The site on this DUF721 domain-containing protein poses a mixed chemical problem. Its helices, a loop and a short stretch of strand display nonpolar side chains alongside arginines, a lysine and acidic residues. A binder has to cover the greasy surface without stripping water from charged groups that it cannot pair.

The target sequence is: MKNIREILSSRRVFGGIKIENLMILDCVWKKEMKDFSSYCDVHSIEGRILFVKVASSVIRNEMYIKKDEIIKRINKHFNYNFIKDIKFI

The starting binder is a nanobody: QVQLQESGGGLVQAGGSLRLSCAASERLSSLLFVGWFRQGPGKEREFAAAIYWSLGIPYYADSVKGRFTISRDNDKNTVYLQMNSLKPDDTAVYYCAAVRPSDYYDLDNGNYWTYWGQGTQVTVSS

This is the structural model for those sequences.
Amino acid sequence: MKNIREILSSRRVFGGIKIENLMILDCVWKKEMKDFSSYCDVHSIEGRILFVKVASSVIRNEMYIKKDEIIKRINKHFNYNFIKDIKFI
Amino acid sequence: QVQLQESGGGLVQAGGSLRLSCAASERLSSLLFVGWFRQGPGKEREFAAAIYWSLGIPYYADSVKGRFTISRDNDKNTVYLQMNSLKPDDTAVYYCAAVRPSDYYDLDNGNYWTYWGQGTQVTVSS
Repeated sequence: MKNIREILSSRRVFGGIKIENLMILDCVWKKEMKDFSSYCDVHSIEGRILFVKVASSVIRNEMYIKKDEIIKRINKHFNYNFIKDIKFI
Repeated sequence: QVQLQESGGGLVQAGGSLRLSCAASERLSSLLFVGWFRQGPGKEREFAAAIYWSLGIPYYADSVKGRFTISRDNDKNTVYLQMNSLKPDDTAVYYCAAVRPSDYYDLDNGNYWTYWGQGTQVTVSS
């Protein structure tokens, strides 16, 4: 019988990211990015780079200016710097 | 209880493309992961691609990365596998599979991928 800690500690990873961290990111993104949800969506994650699809070049420029703030707001919910960079596509 | 049905398999020449579909009897949005496994002749079943449903984040096995694209359509309750640049080695039965959040926390079954479709044959000729 595997308990929940055994599942969370399993090597079940997507793109080098533990499933636990995907689930945290899911909650964090919806909480921290609520005001931008109609303008951008998570597209993918590779390593420690989050790829975010944005609705227009105007939104992309605005989000780029806020990139370091967004990274800090996301990472504050982790014990370490989970996201190193965001690429707006 | 969740029934998965694959479609879109068939015969295709090397270099060609196919798009597989998987429809579900229940909302796929209630699932943690939905994805595709494949089993070639004389081989063990292997992972091909999966999508974390809530965020739409995809993940691929190395053997298919760059050639296959997994996607979802929440309104149609369907997951897709677009397979491009197909090779004879891609010949396999392709299975749709899914993991519930509750099953992820329930270890008595010992298996992350709880629901499986019946499979659809993909044959890539040279």

Residues are numbered sequentially along each chain, not by an antibody scheme. All structures and outcomes here are computed, so every statement about binding is a prediction from a modeled interface. Each variant is made from the running best and compared with it.

## Variant 1: positions 52 and 54

With aspartate in place of Tyr52 and alanine in place of Ser54, both in the binder's CDR2, the design ranks far lower. Tyr52 originally lies against target Met23 and Asp26 and hydrogen-bonds to the latter, while Ser54 hydrogen-bonds to target Asp26 and Lys30. The variant cannot be placed reliably. An acid beside an acid is a plausible cause, but the serine hydroxyl disappears at the same time.

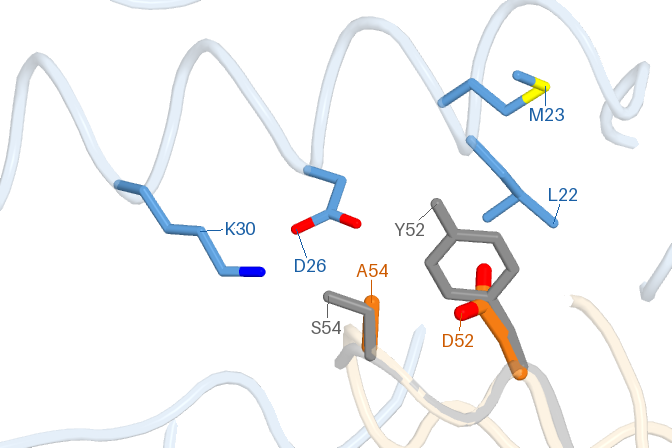
Aspartate for Tyr52 and alanine for Ser54, overlaid on the starting pose near target Met23, Asp26 and Lys30, with old side chains gray, new ones orange and target residues blue. These views use one predicted model apiece and draw its polar contacts as dashes; the text counts only contacts that most of the models share.

## Variant 2: positions 52 and 112

Phenylalanine in place of Tyr52, together with glutamine in place of CDR3 Tyr112, is predicted to strengthen binding. The ring at 52 gives up its hydrogen bond and rests on target Leu22 and Asp26. Gln112 loses the tyrosine's contact with target Arg12, while binder Tyr105 picks up target Leu8. Neither mutation can be credited separately, but the hydroxyl at 52 appears dispensable. This becomes the running best.

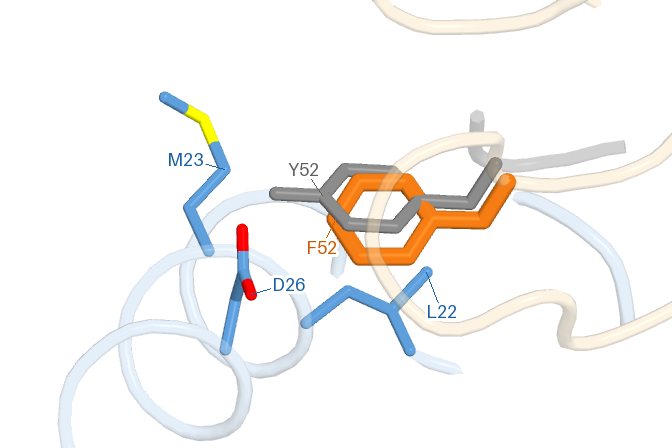
Phenylalanine for Tyr52, beside target Leu22, Met23 and Asp26.

## Variant 3: positions 52 and 55

The calculation strongly disfavors glutamine in place of Phe52 combined with tyrosine in place of Leu55. In the running best, these two cover target Leu22, Leu25, Asp26, Trp29 and Val42; the variant has no dependable pose. A polar amide may replace the ring poorly, or tyrosine may be too bulky for the leucine's space.

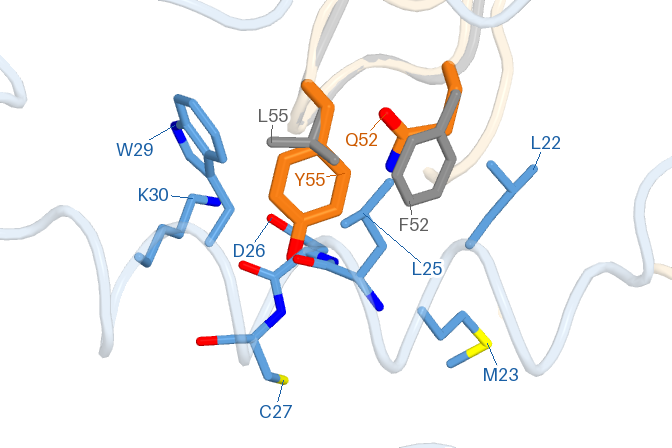
Glutamine for Phe52 and tyrosine for Leu55, overlaid on the earlier pose near target Leu22, Leu25, Asp26 and Trp29.

## Variant 4: position 59

Phenylalanine in place of CDR2 Tyr59 ranks higher. The ring keeps target Phe14, Gly15 and Leu22 and adds Ile17. Only a hydroxyl has been removed, so I infer that this nonpolar patch is better served without a polar tip. The mutation is carried forward.

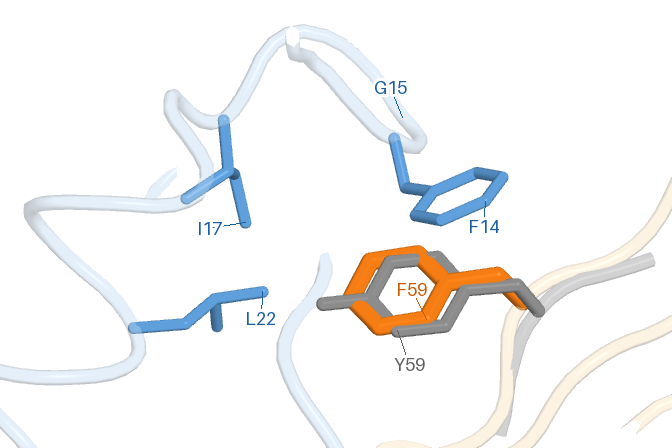
Phenylalanine for Tyr59, among target Phe14, Gly15, Ile17 and Leu22.

## Variant 5: position 111

Glutamate in place of CDR3 Asn111 leaves predicted binding about the same. Neither side chain makes a persistent contact with the target, which probably explains the indifference to added charge. The running best stands.

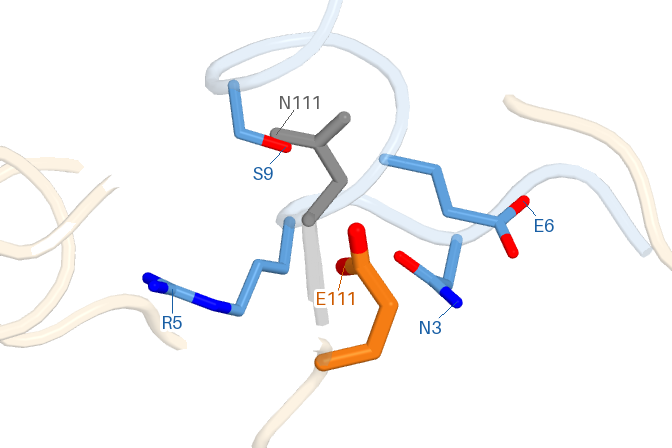
Glutamate for Asn111, with the old binder overlaid on the new pose and target Asn3, Arg5, Glu6 and Ser9 drawn.

## Variant 6: position 52

Serine in place of Phe52 is predicted to weaken binding sharply. The phenyl ring spans target Leu22, Met23 and Asp26, and without it the model finds no convincing pose. Serine is presumably too small and polar to cover this helix face.

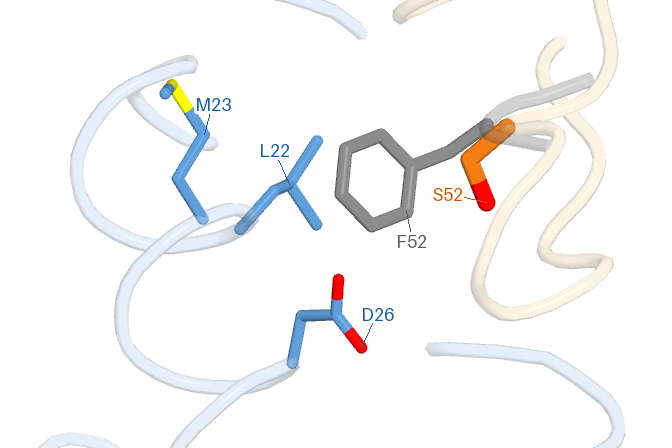
Serine for Phe52, overlaid on the earlier pose near target Leu22, Met23 and Asp26.

## Variant 7: positions 56 and 57

Putting phenylalanine in place of Gly56 and leucine in place of Ile57 sends the design far down the ranking. Gly56 grazes target His43, and the new ring only brushes His43 and Val42. Leu57 keeps target Val42 and Ile45 and adds Ser44, while binder Phe59 also reaches Ile45. These contacts do not explain the drop; losing glycine's backbone freedom or isoleucine's shape might.

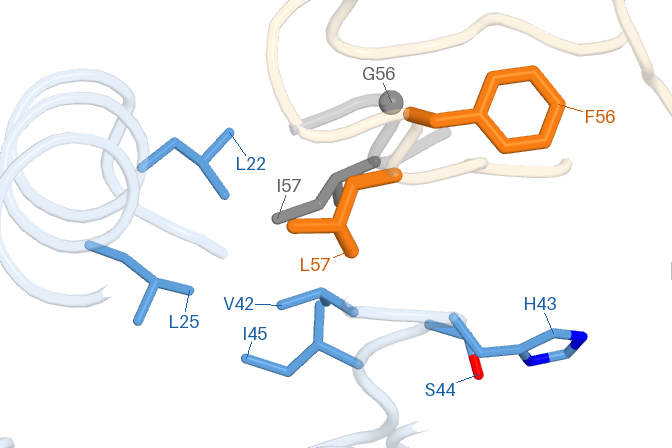
Phenylalanine for Gly56 and leucine for Ile57, along target Val42, His43, Ser44 and Ile45.

## Variant 8: position 57

Alanine in place of Ile57 is disfavored by the calculation. Isoleucine bridges target Val42 and Ile45, whereas alanine reaches only Ile45. A methyl group probably leaves this nonpolar space along the strand underfilled.

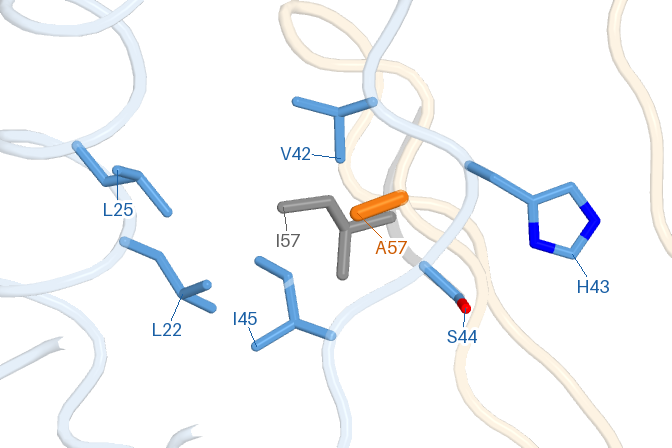
Alanine for Ile57, near target Val42 and Ile45.

## Variant 9: position 58

With serine in place of CDR2 Pro58, predicted binding weakens greatly. Proline sits against target Ser44, while serine merely skims His43. That is a small contact for so large an effect, so I suspect proline also holds the binder's backbone in a useful shape.

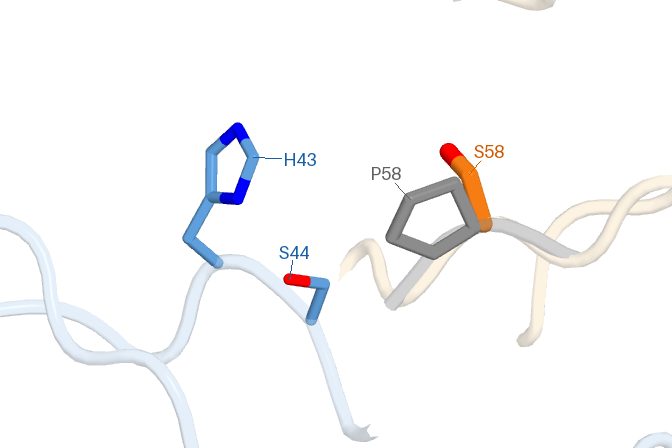
Serine for Pro58, beside target His43 and Ser44.

## Variant 10: positions 55 and 57

Lysine in place of Leu55 and tyrosine in place of Ile57 together rank far lower. Leu55 normally meets target Leu25, Asp26 and Trp29, and Ile57 meets Val42 and Ile45. No trustworthy pose emerges for the variant. Either a charge or a large polar ring could upset this mostly aliphatic packing.

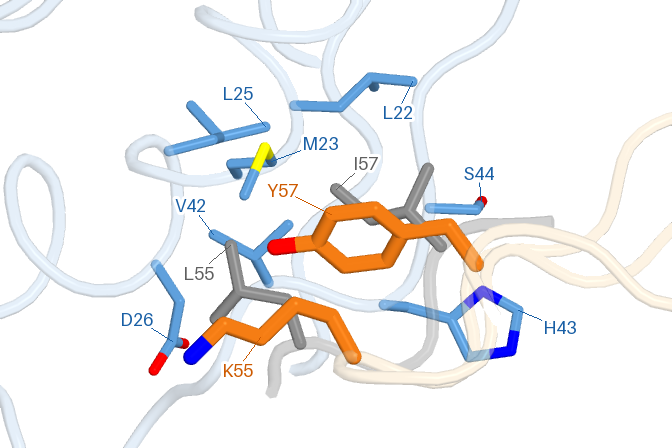
Lysine for Leu55 and tyrosine for Ile57, near target Leu25, Asp26 and Val42.

## Variant 11: position 33

Arginine in place of CDR1 Phe33 is heavily disfavored. The phenylalanine nestles against target Phe14 and Ile19, and with arginine the binder's placement becomes uncertain. The likely cost is forcing a charged group against hydrocarbon that offers it no partner.

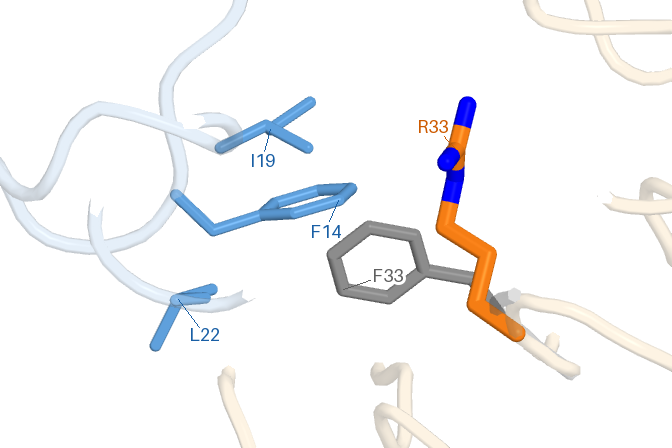
Arginine for Phe33, overlaid on the earlier pose near target Phe14, Ile19 and Leu22.

## Variant 12: position 52

Leucine in place of Phe52 is predicted to weaken binding considerably. Where the ring covers target Leu22, Met23 and Asp26, leucine makes only glancing contact with Leu22 and Asp26. Binder Ser54 also loses its hydrogen bond to target Lys30. Hydrophobicity alone seems insufficient: the position appears to need an aromatic ring's reach and flat face.

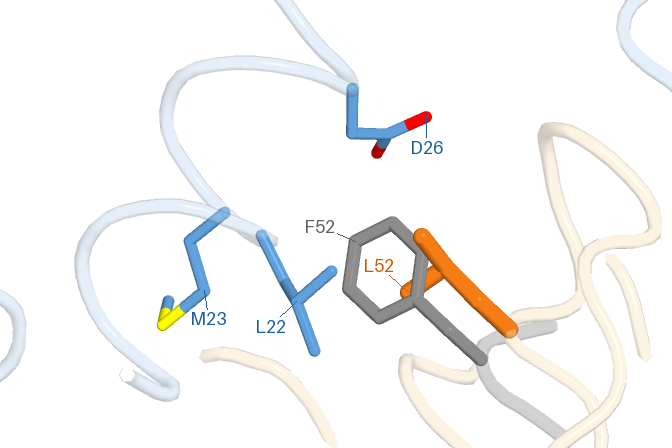
Leucine for Phe52, beside target Leu22, Met23 and Asp26.

## Variant 13: positions 108 and 111

The calculation favors glutamate in place of both Asp108 and Asn111 in CDR3. Asp108 has no lasting target contact, but Glu108, one methylene longer, lies against target Phe14 and hydrogen-bonds to the backbone of Gly15. Binder Tyr105 gains contact with target Arg11, and binder Asp106 forms a backbone-to-backbone hydrogen bond with it. Glu111 still makes no steady contact and was neutral alone, so Glu108 is the likelier contributor. Both mutations enter the running best.

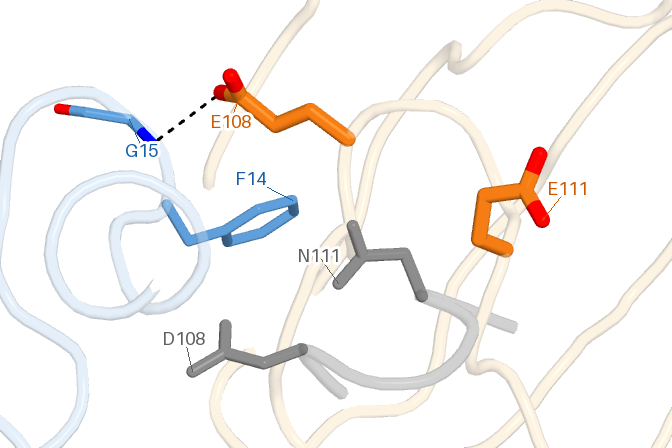
Glutamate for Asp108 and Asn111, with the old binder overlaid on the new pose and target Phe14 and Gly15 drawn.

## Variant 14: position 54

Histidine in place of Ser54 ranks about level with the running best. It trades hydrogen bonds to target Asp26 and Lys30 for packing against Asp26, and binder Tyr105 slips off target Arg11. The serine's bonds seem replaceable, but serine stays.

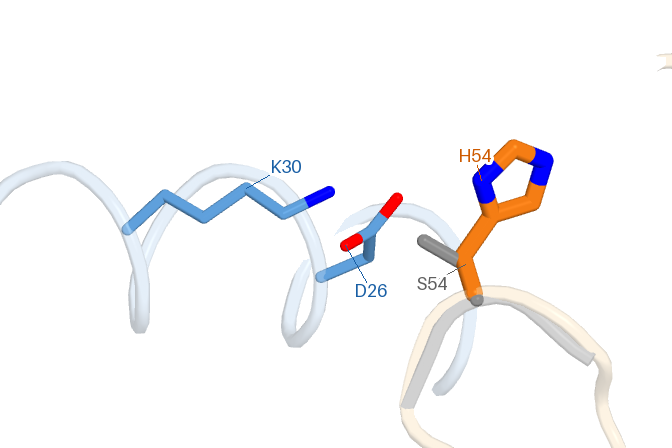
Histidine for Ser54, beside target Asp26 and Lys30.

## Variant 15: position 57

For histidine in place of Ile57, the prediction is much weaker binding. The pose shifts: histidine leaves target Val42 and Ser44, contacts Ile17, Leu22 and Ile45, and hydrogen-bonds to the Ile45 backbone. Binder Leu55 and Phe59 gain target Leu22 and Ile19, respectively, but binder Phe33 and Ala50 lose target Phe14, and Pro58 loses target Ser44. The new bond apparently cannot repay the disturbed packing.

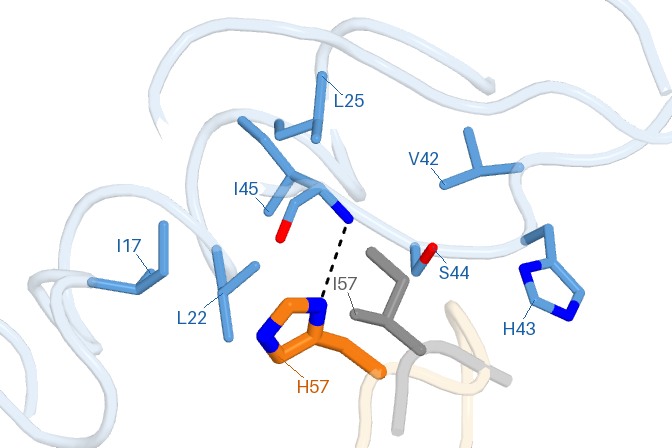
Histidine for Ile57, among target Ile17, Leu22, Val42 and Ile45.

## Variant 16: positions 54 and 59

Glutamine in place of Ser54, paired with valine in place of Phe59, makes little predicted difference. Gln54 leans on target Asp26 and keeps the hydrogen bond to Lys30. Val59 retains only target Phe14, and binder Glu108 loses its bond to target Gly15, but binder Ile57 gains target Leu22. That repacking may offset the smaller side chain. Neither mutation is kept.

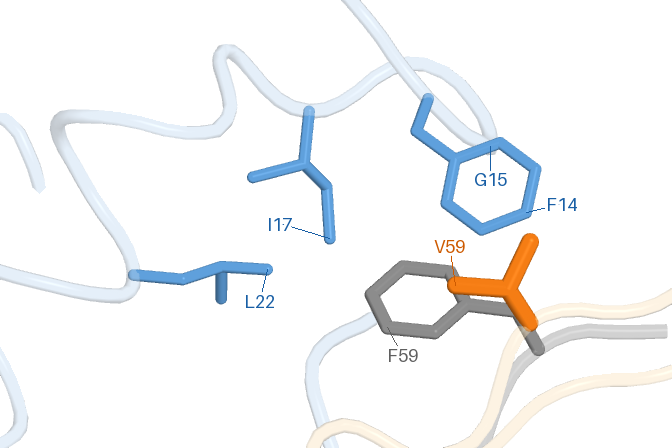
Valine for Phe59, near target Phe14, Gly15, Ile17 and Leu22.

## Variant 17: positions 105 and 106

The ranking hardly moves with arginine in place of Tyr105 and serine in place of Asp106. Both CDR3 positions let go of target Arg11, sacrificing packing, a salt bridge and a backbone hydrogen bond. Binder Phe47 and Ala50 lose target Phe14, and Phe59 loses target Ile17. In exchange, binder Phe47, Phe59 and Leu107 engage target Val13, Ile45 and Ser10, respectively, which may compensate. The running best is unchanged.

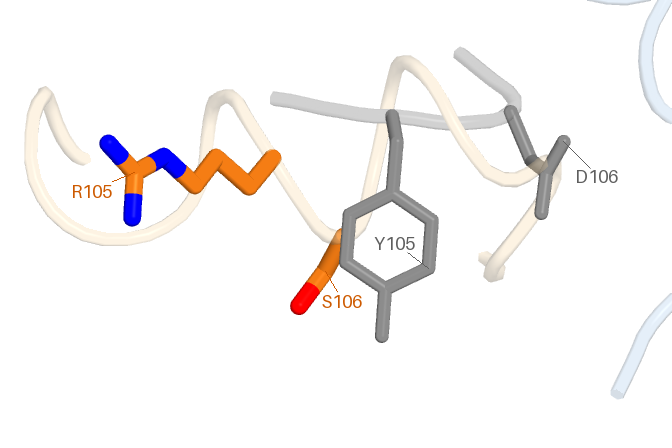
Arginine for Tyr105 and serine for Asp106, with the old binder overlaid on the new pose and no target residue close enough to draw.

## Variant 18: position 59

Restoring tyrosine in place of Phe59 ranks lower. The ring keeps target Phe14 and Gly15 but loses Ile17 and Leu22. Binder Phe52 gains target Phe14 as Phe47 and Ala50 lose it, and binder Leu32 leaves target Met23. This agrees with variant 4: the hydroxyl seems to hinder seating on the nonpolar patch.

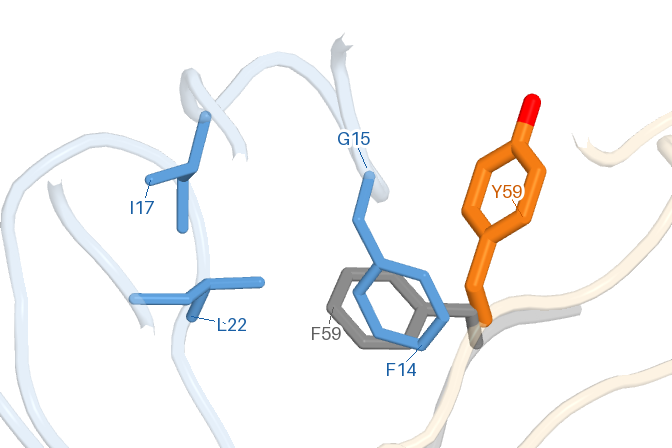
Tyrosine for Phe59, among target Phe14, Gly15, Ile17 and Leu22.

## Variant 19: positions 50 and 54

Valine in place of CDR2 Ala50, with lysine in place of Ser54, is strongly disfavored. Valine keeps alanine's contact with target Phe14. Lys54 rests on target Asp26 but loses both hydrogen bonds and brings positive charge close to target Lys30. Binder Tyr105 also loses its packing on target Arg11, and Asp106 its backbone bond there. Repulsion is plausible, since histidine and glutamine were tolerated at 54, but crowding by valine cannot be excluded.

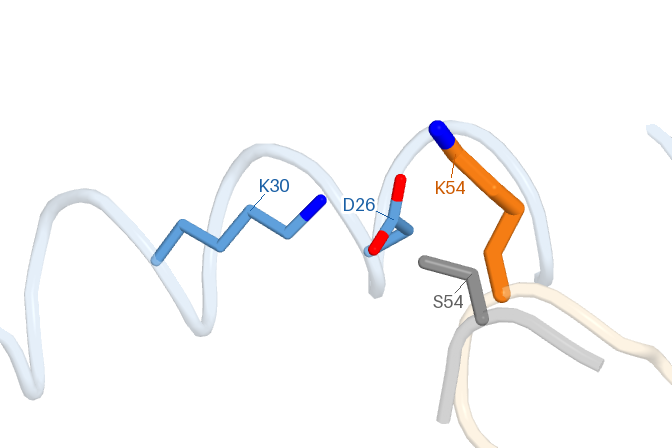
Lysine for Ser54, beside target Asp26 and Lys30.

## What this target wants

The overall best is variant 13, which ranks far higher than the start and has a confidently modeled interface. It carries the mutations Phe52, Phe59, Glu108, Glu111 and Gln112.

Its sequence is: QVQLQESGGGLVQAGGSLRLSCAASERLSSLLFVGWFRQGPGKEREFAAAIFWSLGIPFYADSVKGRFTISRDNDKNTVYLQMNSLKPDDTAVYYCAAVRPSDYYDLENGEQWTYWGQGTQVTVSS

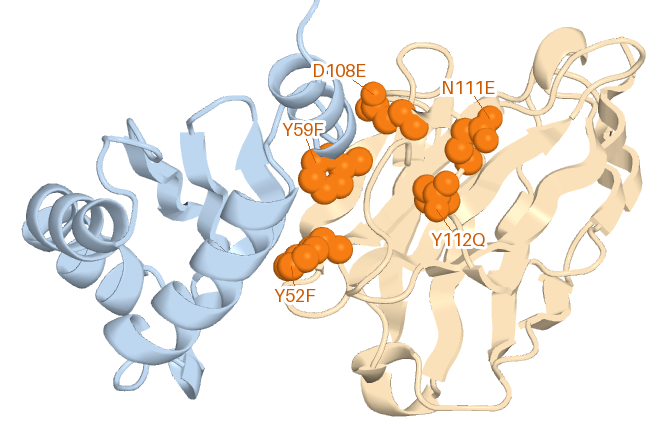
The final complex, with the target pale blue, the binder pale orange and side chains that differ from the start as orange spheres.

The predictions favor a closely fitted nonpolar core. On the binder, that means phenylalanine at 33 against target Phe14, Ile19 and Leu22, an aromatic ring at 52 across target Leu22, Met23 and Asp26, and phenylalanine over tyrosine at 59. Isoleucine at 57 and proline at 58 suit the target strand from Val42 to Ile45. Leu55 and Gly56 are sensible to retain, although each was changed only alongside another residue.

The polar edges look more forgiving. Binder position 54 accepts serine, histidine or glutamine near target Asp26 and Lys30, glutamate at 108 can reach the target's Gly15 backbone, and the contacts with target Arg11 appear exchangeable. The calculations argue against charge at 33, smaller nonaromatic residues at 52, alanine or histidine at 57, serine at 58 and, more tentatively, a positive charge beside target Lys30.